# A nanobody against a putative HsdR-family deoxyribonuclease

The starting design is a 117-residue nanobody that rests all three of its binding loops against two helices and an adjoining loop of its target, a putative type I site-specific deoxyribonuclease of the HsdR family from Bacillaceae.

Target sequence, possibly a single domain: MIPNRLQYPFYQLFQQLLPDEEHKDAIDALTHLVTDIIAEESLAIDWVNKEDVKREMRKKIKKQLRASIIPKDQLESVTQQIMSLAMVHYKR

Starting nanobody: QVQLQESGGGLVQAGGSLRLSCAASGSISRIISMGWYRQAPGKQRELVAVIFLSAKRYADSVKGRFTISRDNAKNTVYLQMDSLRPEDTAVYYCNANAASKDVEEYWGQGTQVTVSS

Modelled complex:
């Protein structure tokens, strides 16, 4: 994929987590999975200040990461990094 | 609505090899990852290997000895187990995760692998 401006920070995160060149399809898929969730959940106005929206977004992201390839011991840390990027780049 | 059928387990001497197969059927277009877990008597089920597209991950205890692979035409995932040890003795379970609005997890019934010394 060629990530757009909103996707690029997440694409970079997954590149760092999966550095082998043979993982490109996995990086592309994780980027789409995560940004699709964020795009949908961030439709709520002022969602960065709404704990129920943030909690649901975090839950959905963590489930997708667990179902893919992300190591269990990195799951909380990676989820938090994704949430931080979402709050900066998908603010509404 | 995904069915997983394991095969290939059995009795083998230490140092030997086995190949496990897991055929997926049903609503398989939504599967995003497949893998193998194992459970020895009195122990918790542990991850052995997972495949997600071209990415693969292994438990440290099997790295270099086990290889996960996928045949997309047959919707089948394999676990090639080489240099088997008595501590590899366990019931091996196929696992699949399917994407929908949520993630759905599926398990096979398990296949026994017994490694004699």
């Amino acid at each position: 994929m060629i990530p757009n401006r909103l996707q690029y920070p997440f694409y970079q995160l997954f590149q760092q987590l999966l550095p082998d060149e043979e993982h490109k399809d996995a990086i592309d898929a994780l980027t789409h999975l995560v940004t699709d969730i964020i795009a949908e959940e961030s439709l709520a106005i002022d969602w960065v200040n709404k704990e129920d929206v943030k909690r649901e977004m975090r839950k959905k992201i963590k489930k997708q990461l667990r179902a893919s390839i992300i190591p269990k011991d990195q799951l909380e840390s990676v989820t938090q990094q994704i949430m931080s990027l979402a709050m900066v780049h998908y603010k509404r | 609505q995904v069915q997983l059928q394991e095969s290939g387990g059995g009795l083998v001497q230490a140092g030997g090899s086995l190949r496990l197969s897991c055929a997926a059927s049903g609503s398989i277009s939504r599967i995003i990852s497949m893998g193998w877990y194992r459970q020895a008597p009195g122990k918790q089920r542990e991850l052995v290997a997972v495949i997600f597209l071209s990415a693969k991950r292994y438990a440290d205890s099997v790295k270099g000895r086990f290889t996960i692979s996928r045949d997309n035409a047959k919707n089948t995932v394999y676990l090639q187990m080489d240099s088997l040890r008595p501590e590899d003795t366990a019931v091996y379970y196929c696992n699949a995760n399917a994407a929908s609005k949520d993630v759905e997890e599926y398990w096979g019934q398990g296949t026994q692998v017994t490694v004699s010394s």

Residues are numbered sequentially along each chain, without an antibody numbering scheme. All structures and effects described here come from computation, and none has been measured.

In CDR2, the nanobody's F52 lies against target A26, A29, L30, S68 and I69, while positions 53 to 57 reach target E22, H23, D25, I69 and P71. CDR1 meets target A67, and CDR3 covers target K63, Q64 and A67. Each candidate carries replacements in the nanobody and is compared with the parent, the best design up to that point.

## The binding loops and the target helices

What happens with F52->V and L53->P in CDR2 and N97->K in CDR3?

Result: Predicted binding is sharply reduced. The parent's F52 spans five target residues, L53 touches target D25 and N97 touches target A67, but the candidate cannot be placed reliably. Valine offers less surface, proline restricts the backbone and lysine adds charge, so any of them could be responsible.

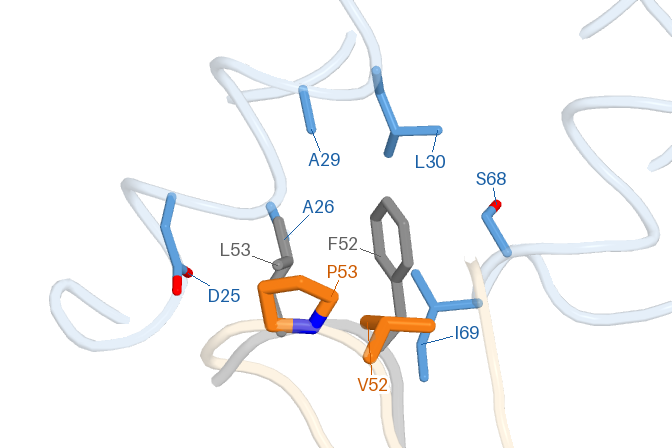
F52->V and L53->P are laid onto the parent's pose near target D25, A26 and I69, with old side chains gray, new ones orange and target residues blue. Dashes in these pictures mark polar contacts in a single prediction; the discussion ignores those that don't recur across predictions.

How do L53->F, N97->I and D102->E fare together?

Result: Predicted binding is essentially unchanged, and the parent stays. F53 extends from target D25 to A26 and A29, and I97 keeps the contact with target A67. However, E102 loses aspartate's salt bridge to target K63, and the binder's I32 leaves A67. Gains and losses may cancel.

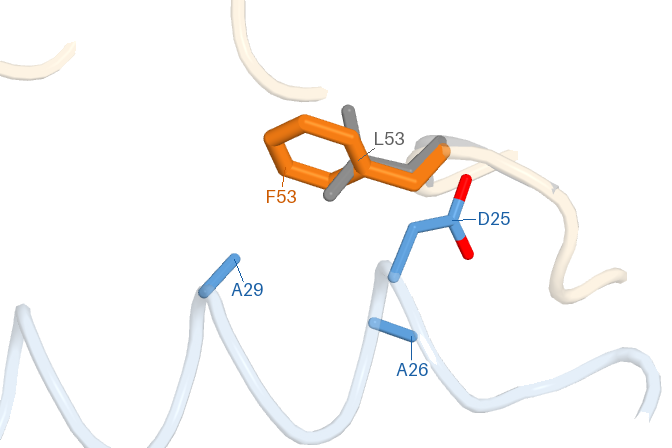
L53->F is shown with target D25, A26 and A29.

What about two aromatic replacements, S33->F in CDR1 and L53->Y in CDR2?

Result: This candidate is expected to bind about as well as the parent and is not kept. F33 trades a hydrogen bond to the target's A67 backbone for packing on A67 and S68, while Y53 adds target A29. The binder's I32 shifts to target L33 and its V103 leaves A67. A salt bridge from binder K101 to target E40 appears as that from D102 to K63 disappears.

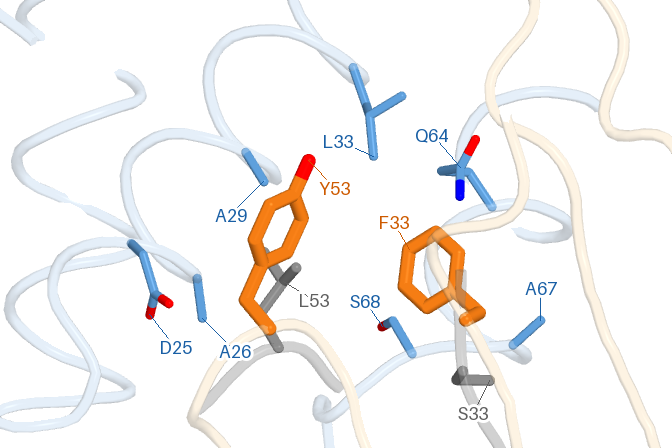
S33->F and L53->Y appear with target D25, A29, A67 and S68.

What follows from I28->T in CDR1 with N97->Y and A99->L in CDR3?

Result: The combination is computed to be favorable and becomes the parent. Y97 sits on target A67, as asparagine did, and L99 grazes target L33 and Q64, where alanine had no lasting contact. Position 28 stays off the interface. Larger side chains plausibly cover more of the helices, though no single replacement can be credited.

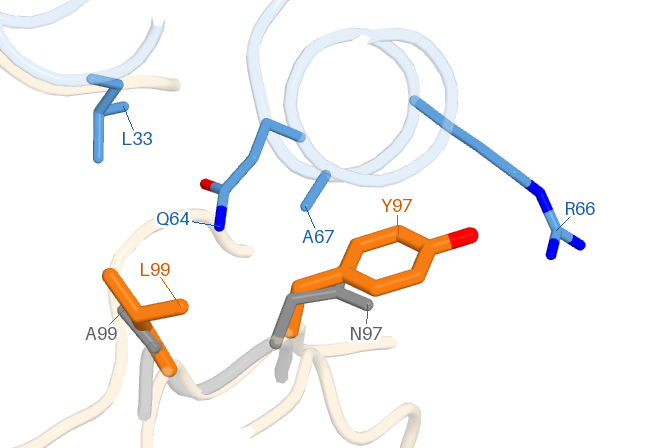
N97->Y and A99->L are drawn beside target L33, Q64, R66 and A67.

## CDR2 and the surface around target A67

What comes of F52->D together with Y97->W?

Result: A much weaker binder is expected, and no dependable pose emerges. Aspartate would put a charge where F52 meets the nonpolar target residues A26, L30 and I69, which is usually costly. The bulkier tryptophan may also fit poorly at target A67.

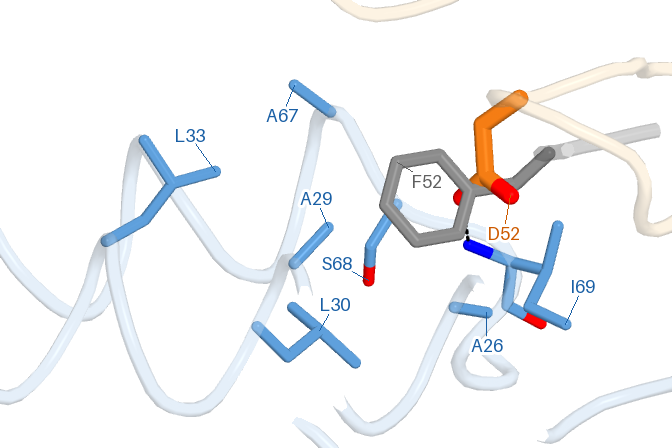
F52->D is shown near target A26, A29, L30 and I69.

How does the interface respond to S33->N and Y97->R?

Result: The pair is computed to be strongly unfavorable. N33 keeps serine's hydrogen bond to the target's A67 backbone and adds one to S68, and R97 still touches A67. These contacts do not explain the decline, though they show that an extra hydrogen bond is no guarantee of improvement.

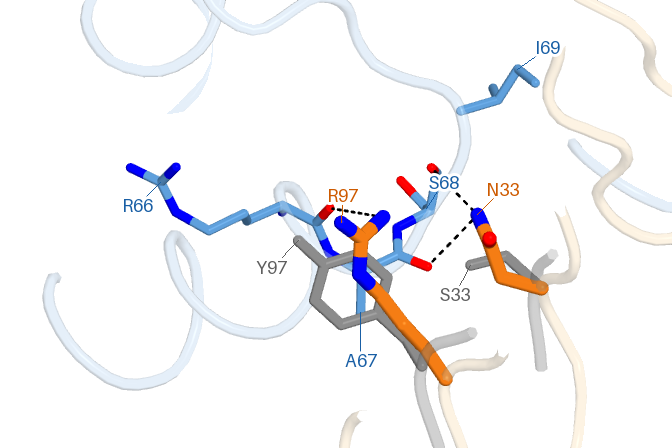
S33->N and Y97->R appear with target R66, A67, S68 and I69.

What do F52->Y and R57->L do within CDR2?

Result: Predicted binding is greatly reduced. Y52 gains target A67 but leaves A26 and A29. L57 touches target H23 and I69, giving up arginine's hydrogen bond to the I69 backbone and its packing on P71. Binder S54, A55 and V103 also lose contacts. Leucine's side chain cannot donate a hydrogen bond, which may matter, but the two effects are not separated.

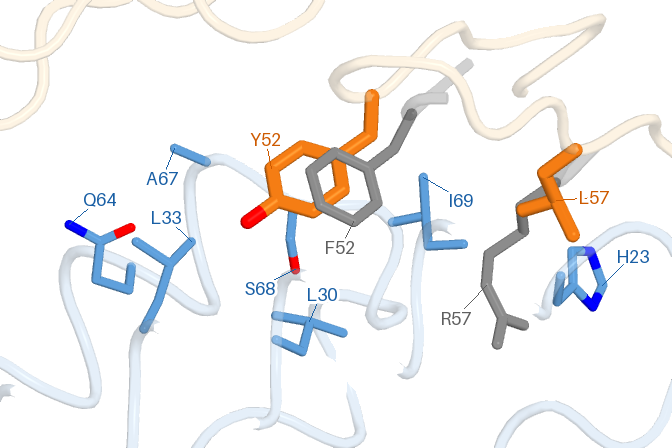
F52->Y and R57->L are drawn with target H23, L30, A67 and I69.

What is the effect of I32->F with F52->K?

Result: This pairing is computed to be highly unfavorable, and its position on the target is uncertain. Lysine would bring a flexible, charged chain into the largely nonpolar patch that F52 covers. Phenylalanine also adds bulk where I32 meets target A67.

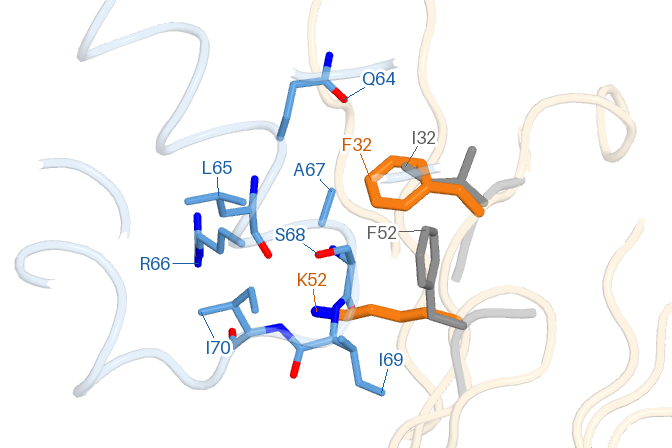
I32->F and F52->K are overlaid on the parent's pose near target A67, S68 and I69.

How does CDR2 take L53->V, A55->V and R57->N?

Result: The candidate is expected to be a far weaker binder, with no trustworthy pose. In the parent, these positions touch target D25, H23, I69 and P71. Valine branches close to the backbone and might crowd the turn, while asparagine may be too short to reach as arginine does.

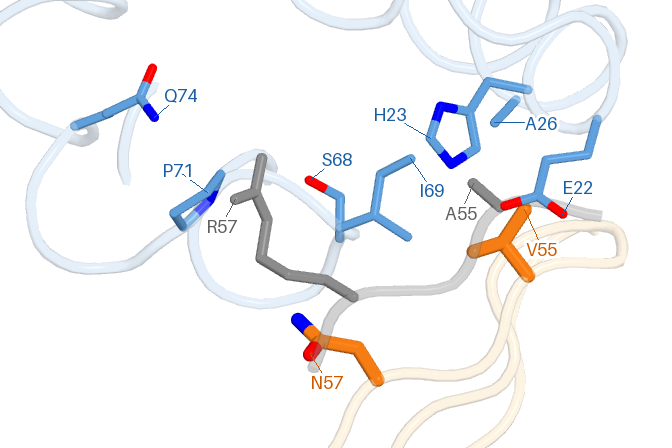
A55->V and R57->N are shown with target H23, I69 and P71.

## The CDR2 turn and the CDR3 flank

What happens when S54->M accompanies Y97->H?

Result: Predicted binding is heavily reduced. S54 hydrogen-bonds to target D25, partly through its backbone, whereas M54 only brushes that residue. H97 stays on target A67, but the binder's V103 loses target K63 and A67. A small hydroxyl probably suits this acidic edge better than methionine, although the CDR3 change may contribute.

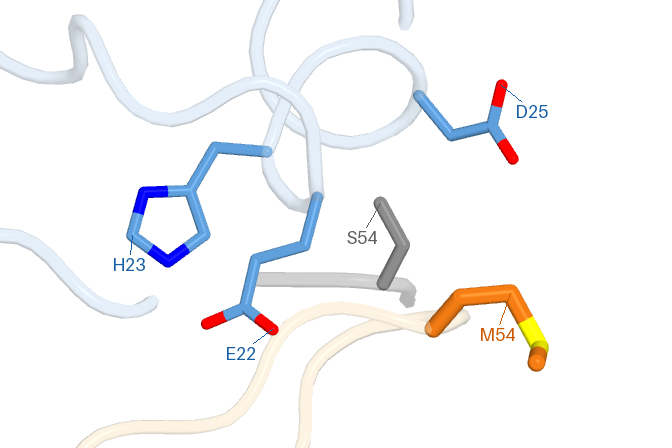
S54->M appears beside target E22, H23 and D25.

What about I32->L combined with F52->S?

Result: These replacements are computed to be very unfavorable, and the model finds no reliable placement. Leucine is a modest change from the isoleucine beside target A67. Serine, which would leave most of F52's nonpolar patch uncovered, is the likelier cause.

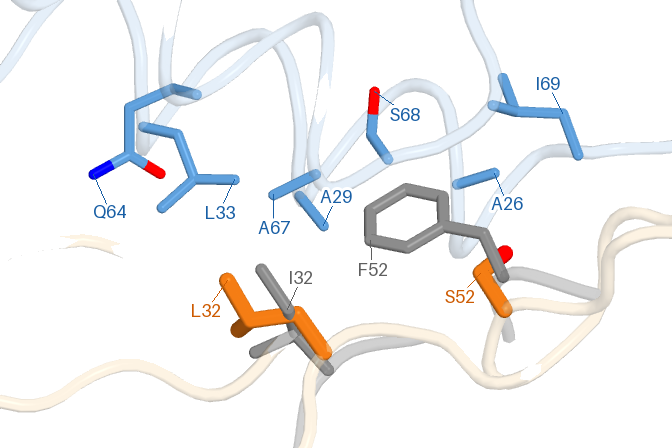
I32->L and F52->S are set onto the parent's pose near target A26, A29, A67 and I69.

How do F52->M, S54->Y and Y97->E work out?

Result: A much weaker binder is expected, and its pose is unresolved. Methionine is nonpolar but lacks F52's flat ring, tyrosine is far larger than the serine at target D25, and glutamate brings charge to target A67. Their individual costs cannot be told apart.

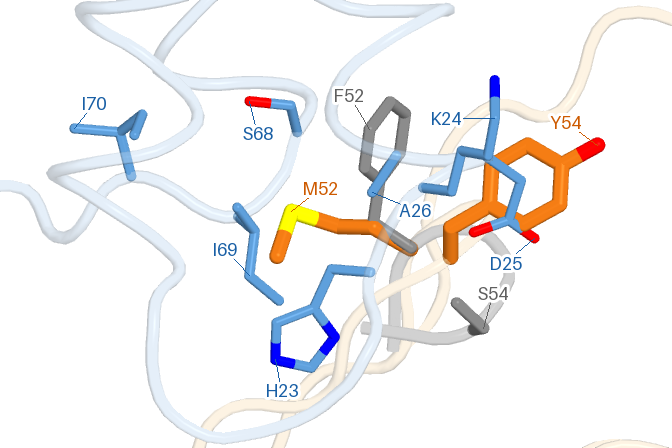
F52->M and S54->Y are laid onto the parent's pose by target D25, A26 and I69.

What follows from R57->L with V103->I?

Result: Predicted binding is steeply reduced. I103 touches target K63, Q64 and A67 just as valine does. L57 retains packing on target I69 but loses the backbone hydrogen bond and P71. Both candidates with L57 share these losses and fare badly, suggesting that arginine's reach and polar tip matter.

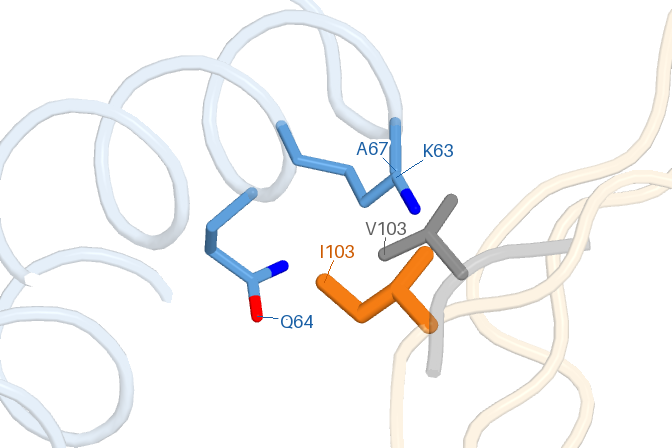
V103->I is drawn against target K63, Q64 and A67.

What is the outcome of S33->F with D102->Y?

Result: The pair is computed to be severely unfavorable and yields no convincing pose. It removes the side chains that bond to the target's A67 backbone and to K63. Earlier candidates tolerate F33 and the loss of that salt bridge, so tyrosine's bulk or this particular combination may be the problem.

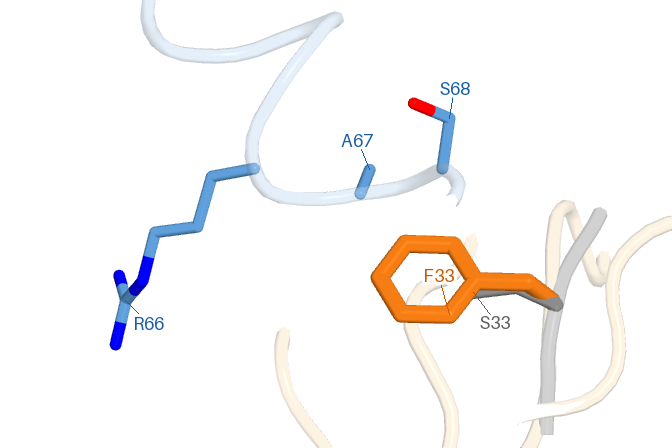
S33->F is superimposed on the parent's pose near target R66, A67 and S68.

## CDR1 and CDR2 from target E22 to I69

What do two added hydroxyls, F52->Y and A55->S, bring?

Result: Predicted binding is improved, and this candidate becomes the parent. Y52 keeps target A26, L30, S68 and I69, exchanging A29 for A67. S55 retains alanine's packing on target H23 and I69 and adds hydrogen bonds to H23 and the E22 backbone.

Nearby, binder S54 switches its bonding from target D25 to the E22 backbone, and the backbone of binder K56 also bonds to E22. The binder's Y97 gains target R66, while its V50 leaves I69. The new polar network plausibly helps, and Y52's presence here points further toward L57 as the trouble in their earlier pairing.

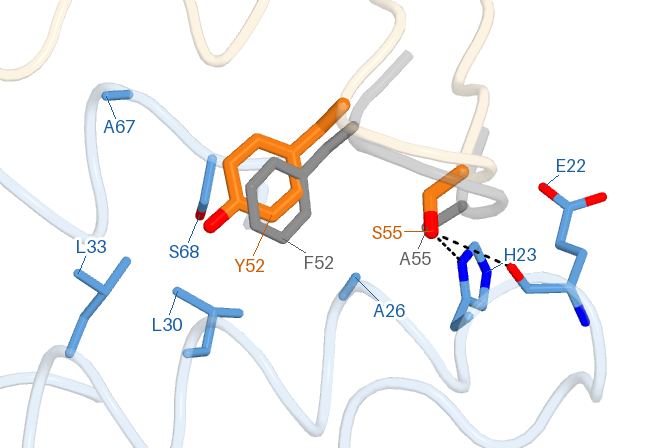
F52->Y and A55->S are shown with target E22, H23, A26, L30 and A67.

How do I32->L and L53->F fare on this parent?

Result: The candidate is expected to be a stronger binder and takes over as the parent. L32 rests on target A67, where I32 only skims L33 and A67, and F53 adds target A29 to leucine's contact with D25. Binder S55 loses its bond to E22, and L99 leaves target L33. The ring may usefully cover the alanine that Y52 vacated, though neither replacement is tested alone.

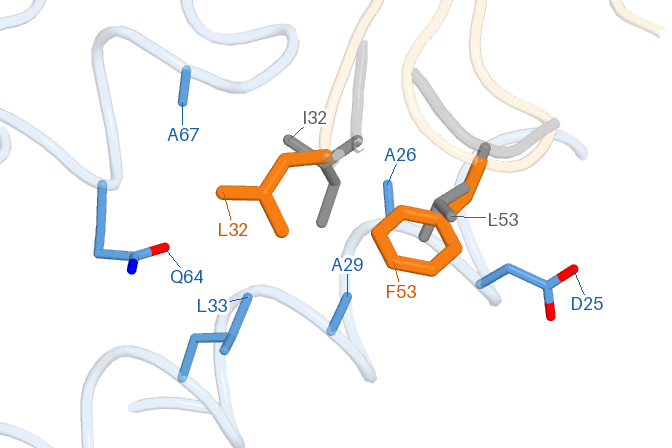
I32->L and L53->F appear with target D25, A29, L33 and A67.

What happens in CDR1 with L32->F and S33->N?

Result: This change is computed to be strongly unfavorable. F32 still touches target A67, and N33 keeps the backbone hydrogen bond while adding packing there. Binder L99 regains target L33, and Y97 loses target R66. Such small shifts do not account for the drop, although both candidates carrying N33 fare poorly.

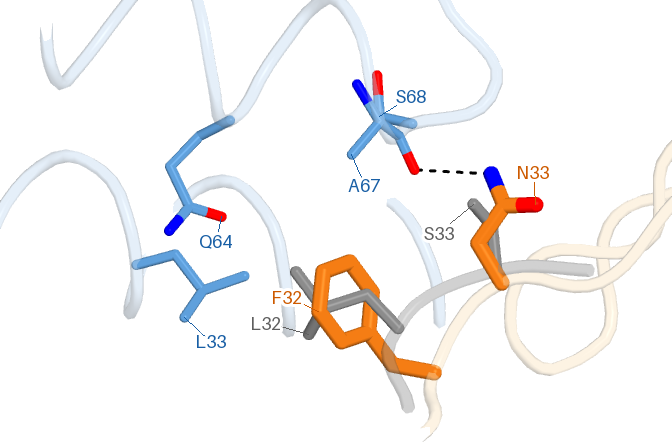
L32->F and S33->N are drawn near target L33, Q64, A67 and S68.

What comes of L32->V, S55->G and D102->N?

Result: Predicted binding is drastically reduced, and no pose can be trusted. Valine shortens the side chain at target A67, glycine removes the one that bonds to H23 and packs on I69, and asparagine removes the charge paired with K63. The losses may add up.

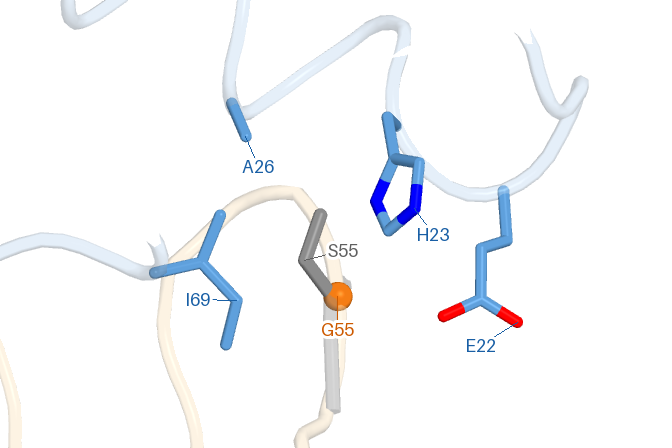
S55->G is placed on the parent's pose near target E22, H23, A26 and I69.

## What the target wants from a binder

The best design carries I28->T, I32->L, F52->Y, L53->F, A55->S, N97->Y and A99->L. Its modelled interface is confident, and it is expected to be a much stronger binder than the starting nanobody.

Best sequence: QVQLQESGGGLVQAGGSLRLSCAASGSTSRILSMGWYRQAPGKQRELVAVIYFSSKRYADSVKGRFTISRDNAKNTVYLQMDSLRPEDTAVYYCNAYALSKDVEEYWGQGTQVTVSS

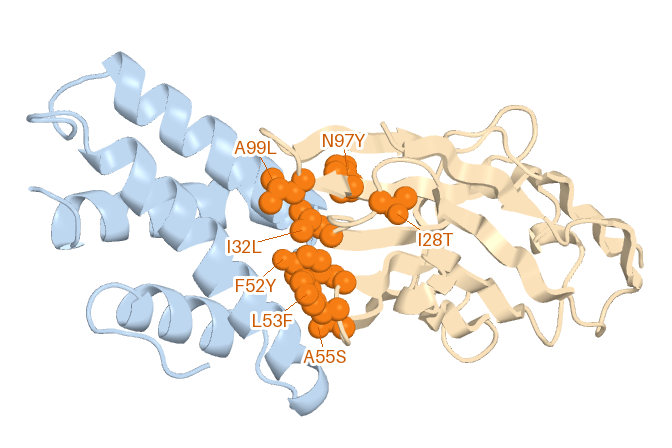
The whole complex shows the target in pale blue and the binder in pale orange, with orange spheres for side chains that differ from the start.

The predictions favor an interface carried by CDR2. Binder position 52 suits phenylalanine or tyrosine over target A26, L30 and I69, and position 53 accommodates a ring across target D25 and A29. Serines at 54 and 55 provide compact hydrogen bonding to target E22 and H23, while arginine at 57 reaches the target's I69 backbone and P71.

Around target A67, the favored binder residues are leucine at 32, serine at 33 and tyrosine at 97. The binder's V103 covers target K63 and Q64, and its D102 pairs with K63, although that salt bridge appears dispensable in some settings.

The predictions argue against nonaromatic residues at 52, bulky ones at 54, shorter ones at 57, asparagine at 33 and charge at 97. Because every candidate combines replacements, these preferences are inferences, best supported where they recur, as at positions 52 and 57.